# Nanobody substitutions against a DUF3710 domain-containing protein

The site on this DUF3710 domain-containing protein poses a mixed chemical problem. Nonpolar strand residues lie alongside charged ones, a loop exposes backbone groups, and a helix presents several carboxylates. A binder has to cover the nonpolar surface without leaving buried polar groups unpaired.

Target sequence: MLLTDASEPRALRLDIGAATAGAAPAVTVEAVDGDRSWTLTAPVLTVEEATELAAWLAGLAGDLTLGADEWAALTFTEPVLSLSGRRIPGGGVEVRVAVLGMRAPGAPPGDTTDVVVGLRLTDEDVRDAAVALAGEAARRS

Starting nanobody: QVQLVESGGGLVQAGGSLRLSCAASGFTGPIDETAWYRQAPGKEREWVAAIYSANGKTKYADSVKGRFTISRDNAKNTVYLQMNSLKPEDTAVYYCYVLFHGGYWGQGTQVTVSA

Backbone model:
């Protein structure tokens, strides 16, 4: 799935790789902020947790009711990836994604950084991302 | 060896038109998004328009809606910004930005709109 900020040069990609039977899939997370980028490939989500993330995103896009200024949080068994999100007054969502232990291109071995990407998204883009992720998770089940 | 080459900038009278081009080369797969940003003197860089390569969806900043059109020529791997009804407020350096497993900026092309 790909989340692209509505106006800032920021994006987050999360792709679920092929799983071996009985193993958690390799998940690739890419974060982009202008000409800066970071990558992590690790078993940070189970297929069930990826399905949960897709449902959580769909809920933010107006499938569920949230109060004004209410932040919803999502965390997983592996504390590498965490998300928070809220509805923006007038429509759309704000999503904050925190990823631990990412690497910039050309970084020396073991040189990692924790990255937080804040994204302002349209409801349509969040729904499209949720559908894409749900489809990826279903193909890995 | 990624290269983004902008062209089509220049000086134009208010109410006139220009067409900007962003030619992309050296990408090893499908580009996710191509966008135009602009930066006026003493201001922060701002988003203008974007096109998604996968579905061809286009988006525009409110300040340019109805005047600017973004399009893509897949055969030439080139994205265009047709700028009509230009105003002095459109004067800026225009930058192409490509999202492809990271973000890439062009060098910019100057657009100057005289009163």
């Amino acid at each position: 799935m790909l989340l692209t900020d509505a106006s800032e040069p920021r994006a987050l990609r999360l792709d679920i790789g092929a799983a071996t039977a009985g193993a958690a899939p390799a998940v690739t997370v890419e974060a982009v902020d202008g000409d800066r980028s970071w990558t992590l490939t690790a078993p940070v989500l189970t297929v069930e947790e990826a399905t949960e993330l897709a449902a959580w995103l769909a809920g933010l896009a107006g499938d569920l009711t949230l109060g004004a200024d209410e932040w919803a949080a999502l965390t997983f068994t592996e504390p590498v990836l965490s998300l928070s999100g809220r509805r923006i007054p007038g429509g759309g969502v704000e999503v904050r994604v925190a990823v631990l232990g990412m690497r910039a291109p050309g970084a020396p071995p073991g040189d990692t950084t924790d990255v937080v990407v804040g994204l302002r998204l349209t409801d349509e883009d969040v729904r499209d991302a949720a559908v894409a992720l749900a489809g990826e998770a279903a193909r890995r089940s | 060896q990624v290269q983004l080459v902008e062209s089509g900038g220049g000086l134009v009278q208010a109410g006139g038109s220009l067409r900007l081009s962003c030619a992309a080369s050296g990408f090893t797969g499908p580009i996710d998004e191509t966008a135009w940003y602009r930066q006026a003197p003493g201001k922060e860089r701002e988003w203008v328009a974007a096109i998604y390569s996968a579905n061809g969806k286009t988006k525009y900043a409110d300040s340019v809606k109805g005047r600017f059109t973004i399009s893509r020529d897949n055969a030439k791997n080139t994205v265009y910004l047709q700028m009509n009804s230009l105003k002095p407020e459109d004067t800026a350096v225009y930058y192409c930005y490509v999202l492809f497993h990271g973000g890439y900026w062009g060098q910019g092309t100057q657009v100057t709109v005289s009163a």

Numbering is sequential along each chain and follows no antibody scheme. Every structure and binding outcome here is a prediction from a modeled interface, not a measurement.

Initially, the binder's CDR3 residues Y97 and L99 cover target P9, G34, L2, A11 and V32, while framework residues Y37, W47 and W105 meet the loops at target S7, P9 and D35. In CDR2, K57 and K59 face the acidic helix. Substitutions are always in the binder, and each mutant is built on the running best and compared with it.

## D32E

D32E is predicted to be a strongly affinity-reducing change. In CDR1, D32 rests against target L2 and forms a salt bridge with R13. Glutamate keeps the bridge but loses L2, and a new hydrogen bond from binder G102's backbone to target E30 does not compensate. The shorter acid seems to fit better.

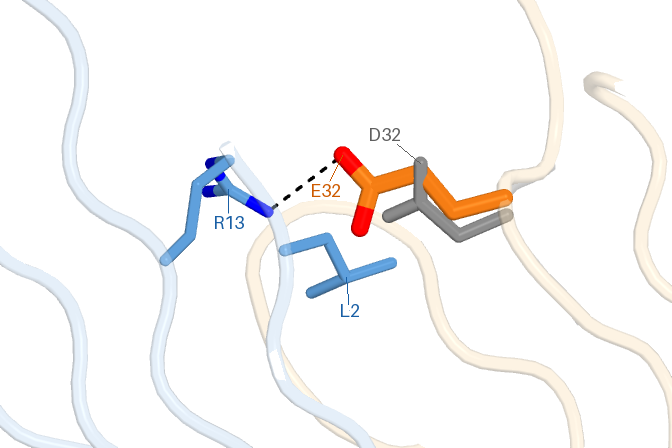
D32E beside target L2 and R13, with the old side chain gray, the new one orange and target residues blue. These views use one predicted model apiece and draw its polar contacts as dashes; the text follows the consensus of the predictions, so the two can differ.

## H101N

Next comes H101N, which is expected to hurt binding badly. H101 in CDR3 lies against target E30 and hydrogen-bonds to it. Asparagine can also donate hydrogen bonds, yet the mutant finds no reliable binding mode, leaving the cause unclear.

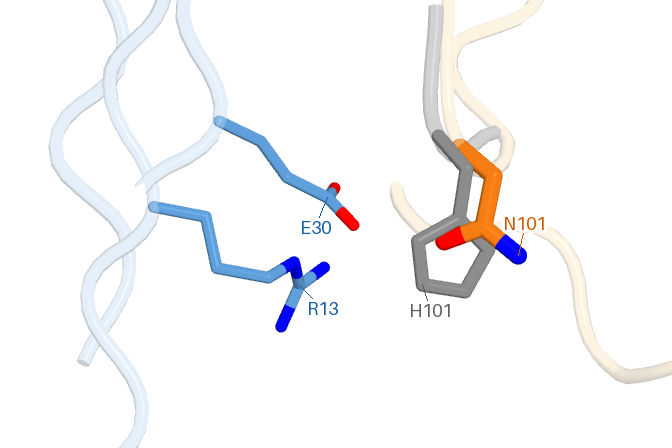
H101N laid onto the earlier pose, near target R13 and E30.

## E33K and H101R

E33K with H101R is likely an improvement. In CDR1, E33 only grazes target T4, whereas K33 hydrogen-bonds to the D5 backbone. R101 gives up histidine's bond to target E30, but binder G102's backbone gains one, and binder Y37 settles against target S7. Added positive charge may suit this acidic surface, though neither substitution is isolated. Both carry forward.

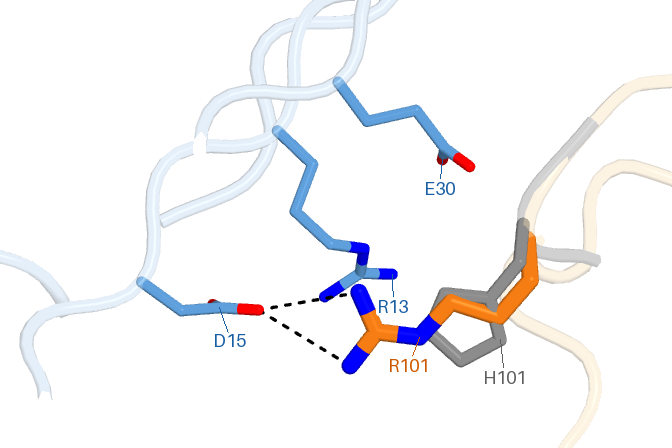
H101R with target R13, D15 and E30.

## K57H and Y97F

After K57H and Y97F, the binder is predicted to lose affinity relative to the running best. Histidine reduces K57's salt bridge with target E124 to a hydrogen bond. F97 keeps target P9 but, lacking the hydroxyl, loses G34 and its backbone hydrogen bond. Binder G102's bond to target E30 also goes. Either substitution could be responsible.

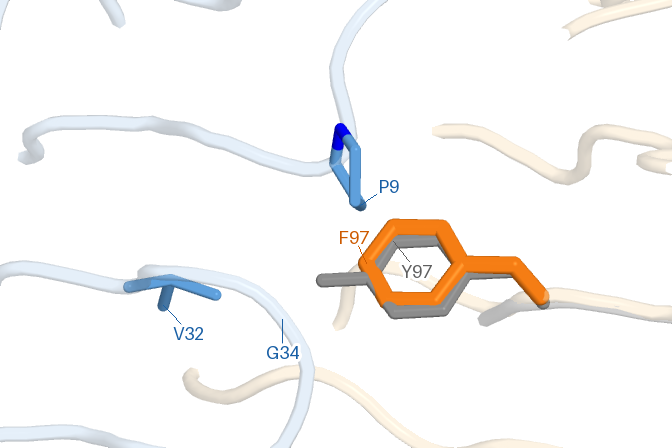
Y97F with target P9, V32 and G34.

## Y97T and G103A

The Y97T/G103A mutant carries a large predicted affinity penalty and has no dependable pose. Threonine is probably too short to replace Y97 across target P9 and G34. Alanine adds a methyl where CDR3's G103 skims target V32, G34 and D35. The two effects cannot be separated.

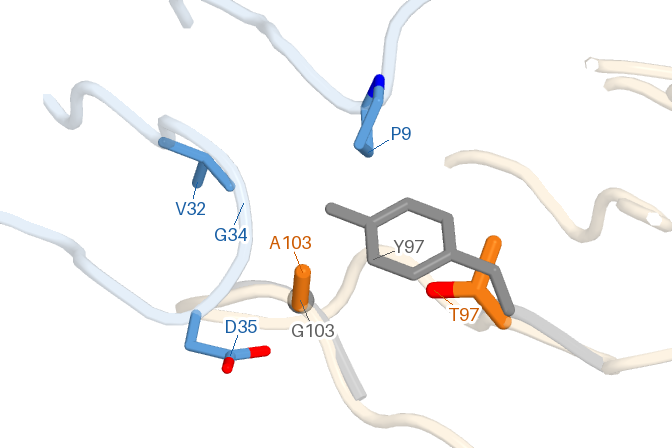
Y97T and G103A with target P9, V32, G34 and D35.

## G103R

G103R alone is expected to weaken binding sharply. Glycine's light contacts give way to an uncertain placement of the binder, although target D35 offers arginine a possible partner. This position may need glycine's small size or backbone freedom.

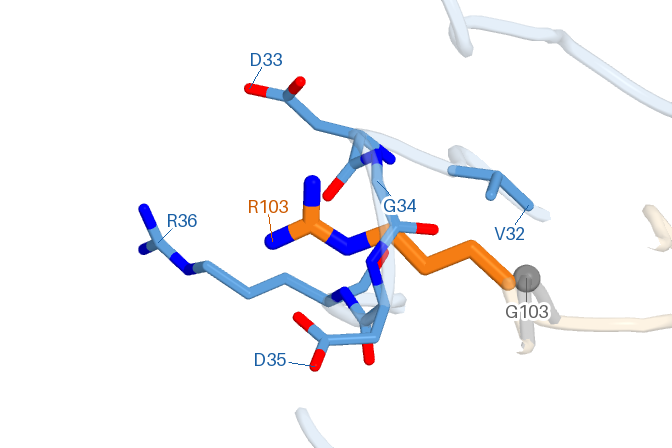
G103R laid onto the earlier pose, near target V32, D33, G34, D35 and R36.

## L99T

L99T is likely a major setback. Leucine nestles among target L2, A11 and V32, and with threonine no convincing complex emerges. A shorter, partly polar side chain presumably leaves this hydrophobic patch poorly covered.

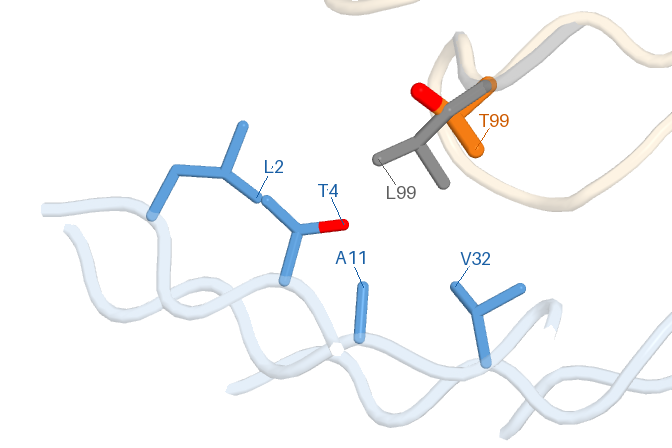
L99T laid onto the earlier pose, near target L2, T4, A11 and V32.

## K59T and L99G

After K59T and L99G, computed affinity falls far below the running best, and the pose is unresolved. Threonine cannot supply K59's salt bridge to target D125, and glycine offers the hydrophobic patch no side chain. Given L99T, losing leucine may be enough, so the cost of K59T is unknown.

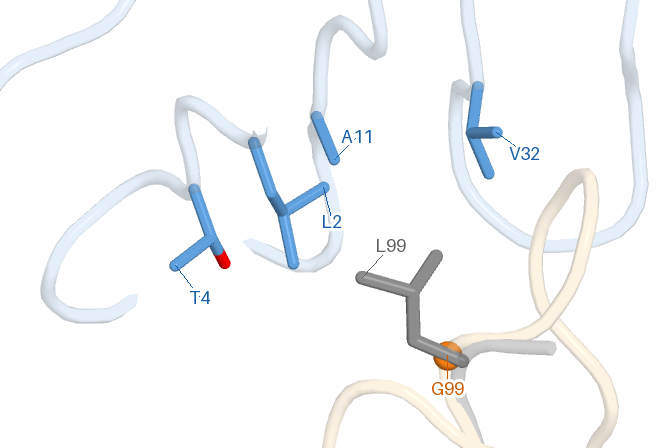
L99G laid onto the earlier pose, near target L2, T4, A11 and V32.

## K57Y and K59N

The K57Y/K59N mutant is an affinity-reducing change in the model. Y57 leans on target E124 without lysine's salt bridge, and N59 trades the bridge with D125 for a faint contact with T122. Neutral side chains appear to be a poorer match for the acidic helix.

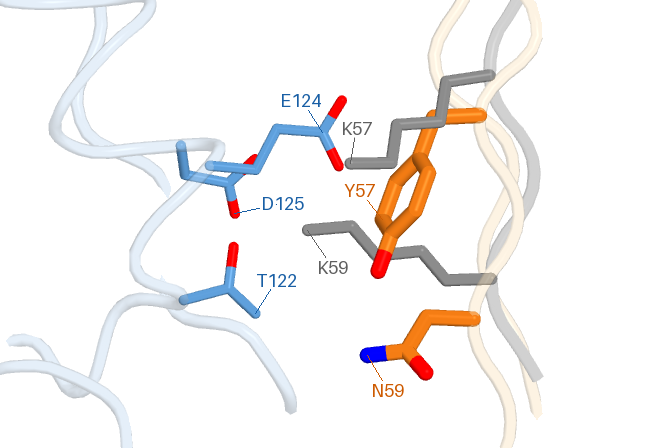
K57Y and K59N with target T122, E124 and D125.

## K57R

Consider K57R, which is predicted to help binding. In the running best, lysine bridges only to target E124. Arginine lies along E124 and forms salt bridges with E124, D125 and D128, while binder K59 gains a hydrogen bond to target T122. The broad guanidinium group plausibly serves clustered carboxylates better than a single ammonium does. R57 carries forward.

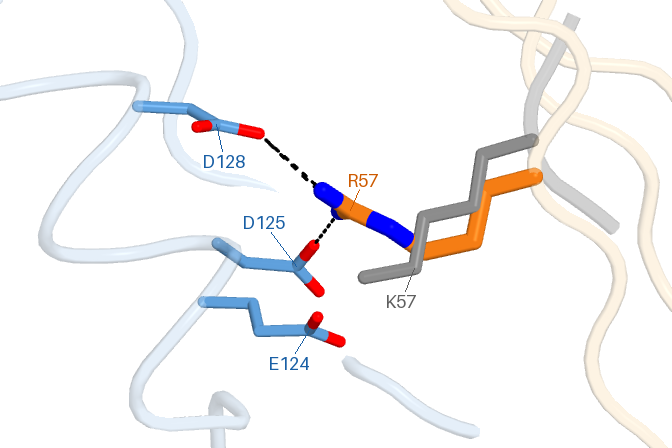
K57R with target E124, D125 and D128.

## D32V and Y52R

D32V with Y52R is likely a severe setback for binding, and the model cannot place this mutant with confidence. Valine removes the charge paired with target R13, while arginine replaces the CDR2 ring resting on target T4. Either loss could matter.

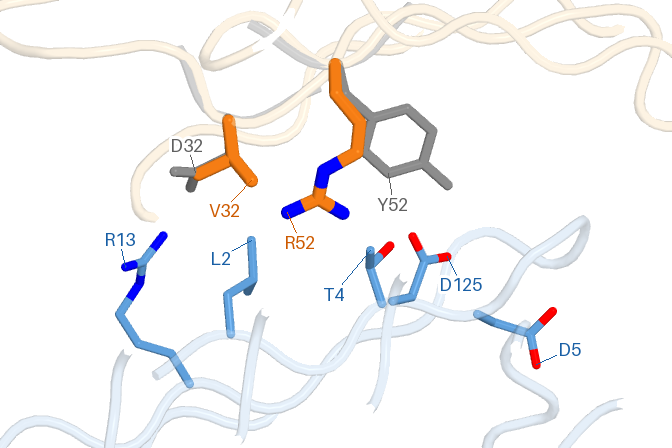
D32V and Y52R laid onto the earlier pose, near target L2, T4, D5, R13 and D125.

## L99N

After L99N, the binder shows a large predicted loss in affinity and no settled pose. Asparagine is close to leucine in size but brings an amide to target L2, A11 and V32. Together with the threonine and glycine mutants, this suggests a need for nonpolar bulk.

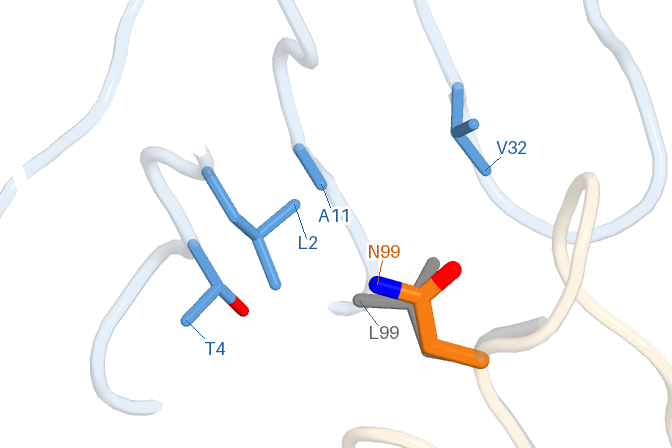
L99N laid onto the earlier pose, near target L2, T4, A11 and V32.

## P30S and F100G

The P30S/F100G mutant is predicted to enhance affinity. Neither proline nor serine at CDR1 position 30 holds a lasting target contact, nor does F100 in CDR3. G100, however, makes a backbone hydrogen bond to target R13. Glycine may let the loop turn toward that partner, but an indirect contribution from S30 remains possible. Both carry forward.

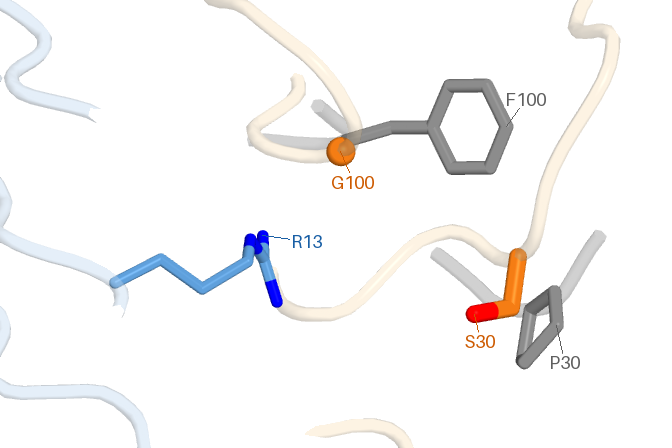
The F100G and P30S mutant near target R13.

## Y52K and R57K

Now Y52K with R57K, a pair expected to hurt binding greatly. K52 leaves tyrosine's seat on target T4 and only brushes D125. K57 keeps E124 but drops D125 and D128. The pose shifts, and binder K33 loses a hydrogen bond it has been making to target T4. Net charge rises, so placement seems to matter more than charge alone.

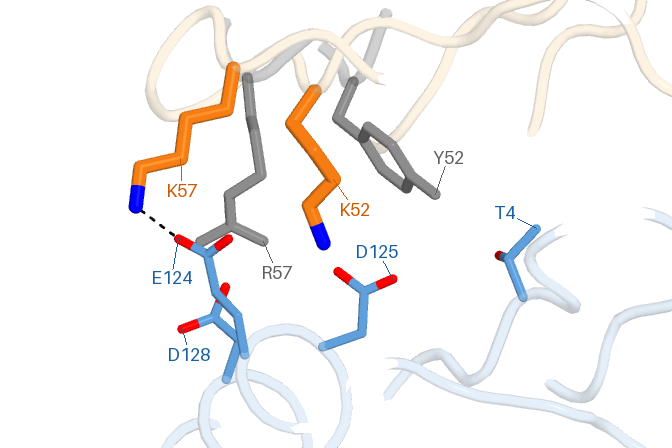
Y52K and R57K with target T4, E124, D125 and D128.

## Y97V and G102D

Y97V with G102D is likely a large step back, with no trustworthy binding geometry. Valine lacks the ring and hydroxyl that engage target P9 and G34. Aspartate puts a negative charge where G102's backbone bonds to target E30. Both are plausible liabilities.

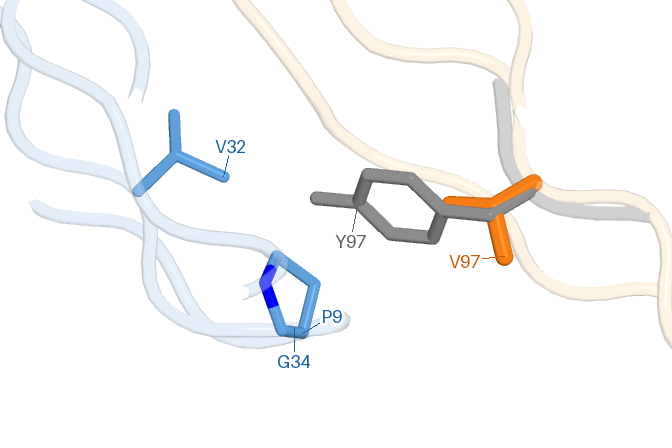
Y97V laid onto the earlier pose, near target P9, V32 and G34.

## G102D and Y104F

After G102D and Y104F, predicted affinity is far below the running best. D102 hydrogen-bonds to target S37 in place of glycine's backbone bond to E30, and F104 loses tyrosine's slight contact with G34. Binder R101 gains a salt bridge to target E30, but L99 slips off target L2. CDR3 may be displaced, though neither substitution is tested alone.

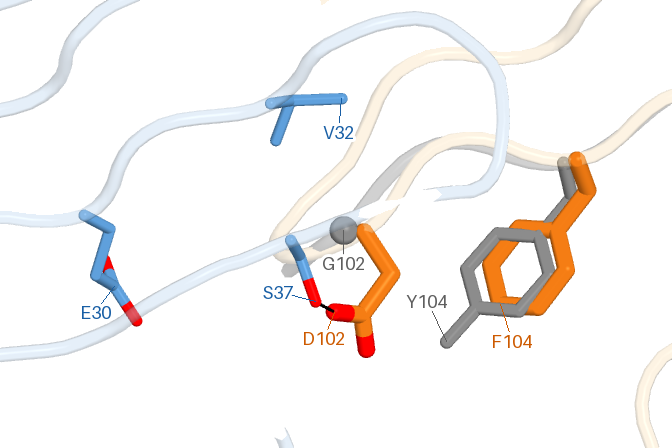
G102D and Y104F with target E30, V32 and S37.

## K33L and R57K

The K33L/R57K mutant is modeled as strongly affinity-reducing. Leucine only grazes target T4, forfeiting lysine's hydrogen bonds to T4 and the D5 backbone. K57 bridges to target E124 and D125 but misses D128. The pose shifts and binder K59 releases target T122. Weaker polar anchoring at both positions could explain the drop.

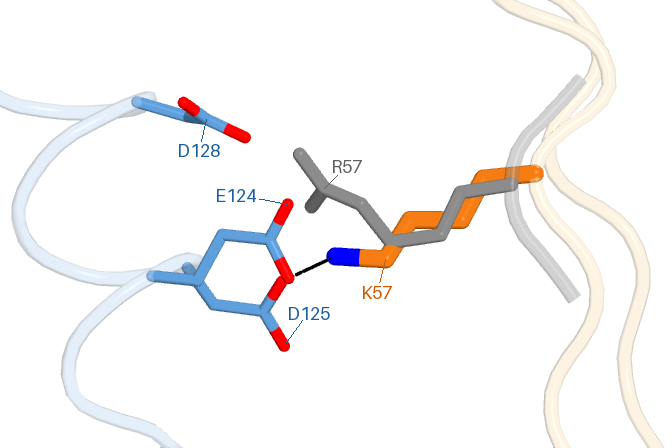
R57K with target E124, D125 and D128.

## The resulting design

The overall best carries P30S, E33K, K57R, F100G and H101R. It has a confidently modeled interface and is predicted to bind far better than the start.

Final sequence: QVQLVESGGGLVQAGGSLRLSCAASGFTGSIDKTAWYRQAPGKEREWVAAIYSANGRTKYADSVKGRFTISRDNAKNTVYLQMNSLKPEDTAVYYCYVLGRGGYWGQGTQVTVSA

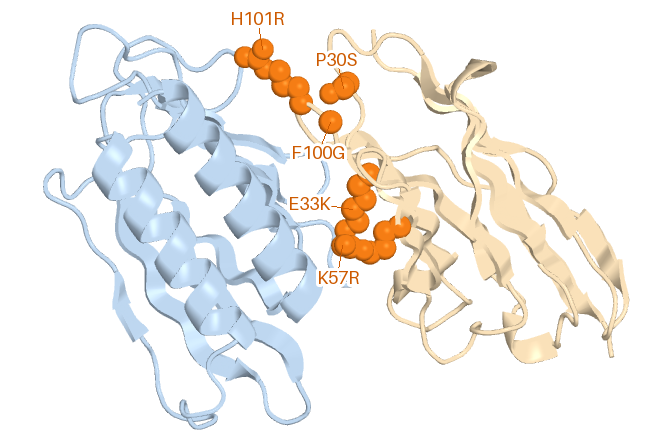
The final complex, with the target pale blue, the binder pale orange and side chains that differ from the start as orange spheres.

## What this target wants

The predictions favor a nonpolar center: binder L99 on target L2, A11 and V32, and Y97 spanning target P9 and G34. Binder Y52 covers target T4. Framework Y37, W47 and W105 hold the loops at target S7, P9 and D35, though they are never varied.

Around that center, the predictions favor well-placed charges: a short acid at binder 32 for target R13, lysine at 33 for T4 and the D5 backbone, and arginine at 57 with lysine at 59 for the acidic helix. Glycines at binder 100 and 102 offer backbone bonds to target R13 and E30, and glycine also appears preferred at 103.

The predictions disfavor small or polar residues at binder 99, a longer acid at 32, asparagine at 101 and arginine at 103. On the weaker evidence of paired substitutions, they also argue against replacing Y52 or Y97, neutralizing the CDR2 charges, or placing an acid at 102.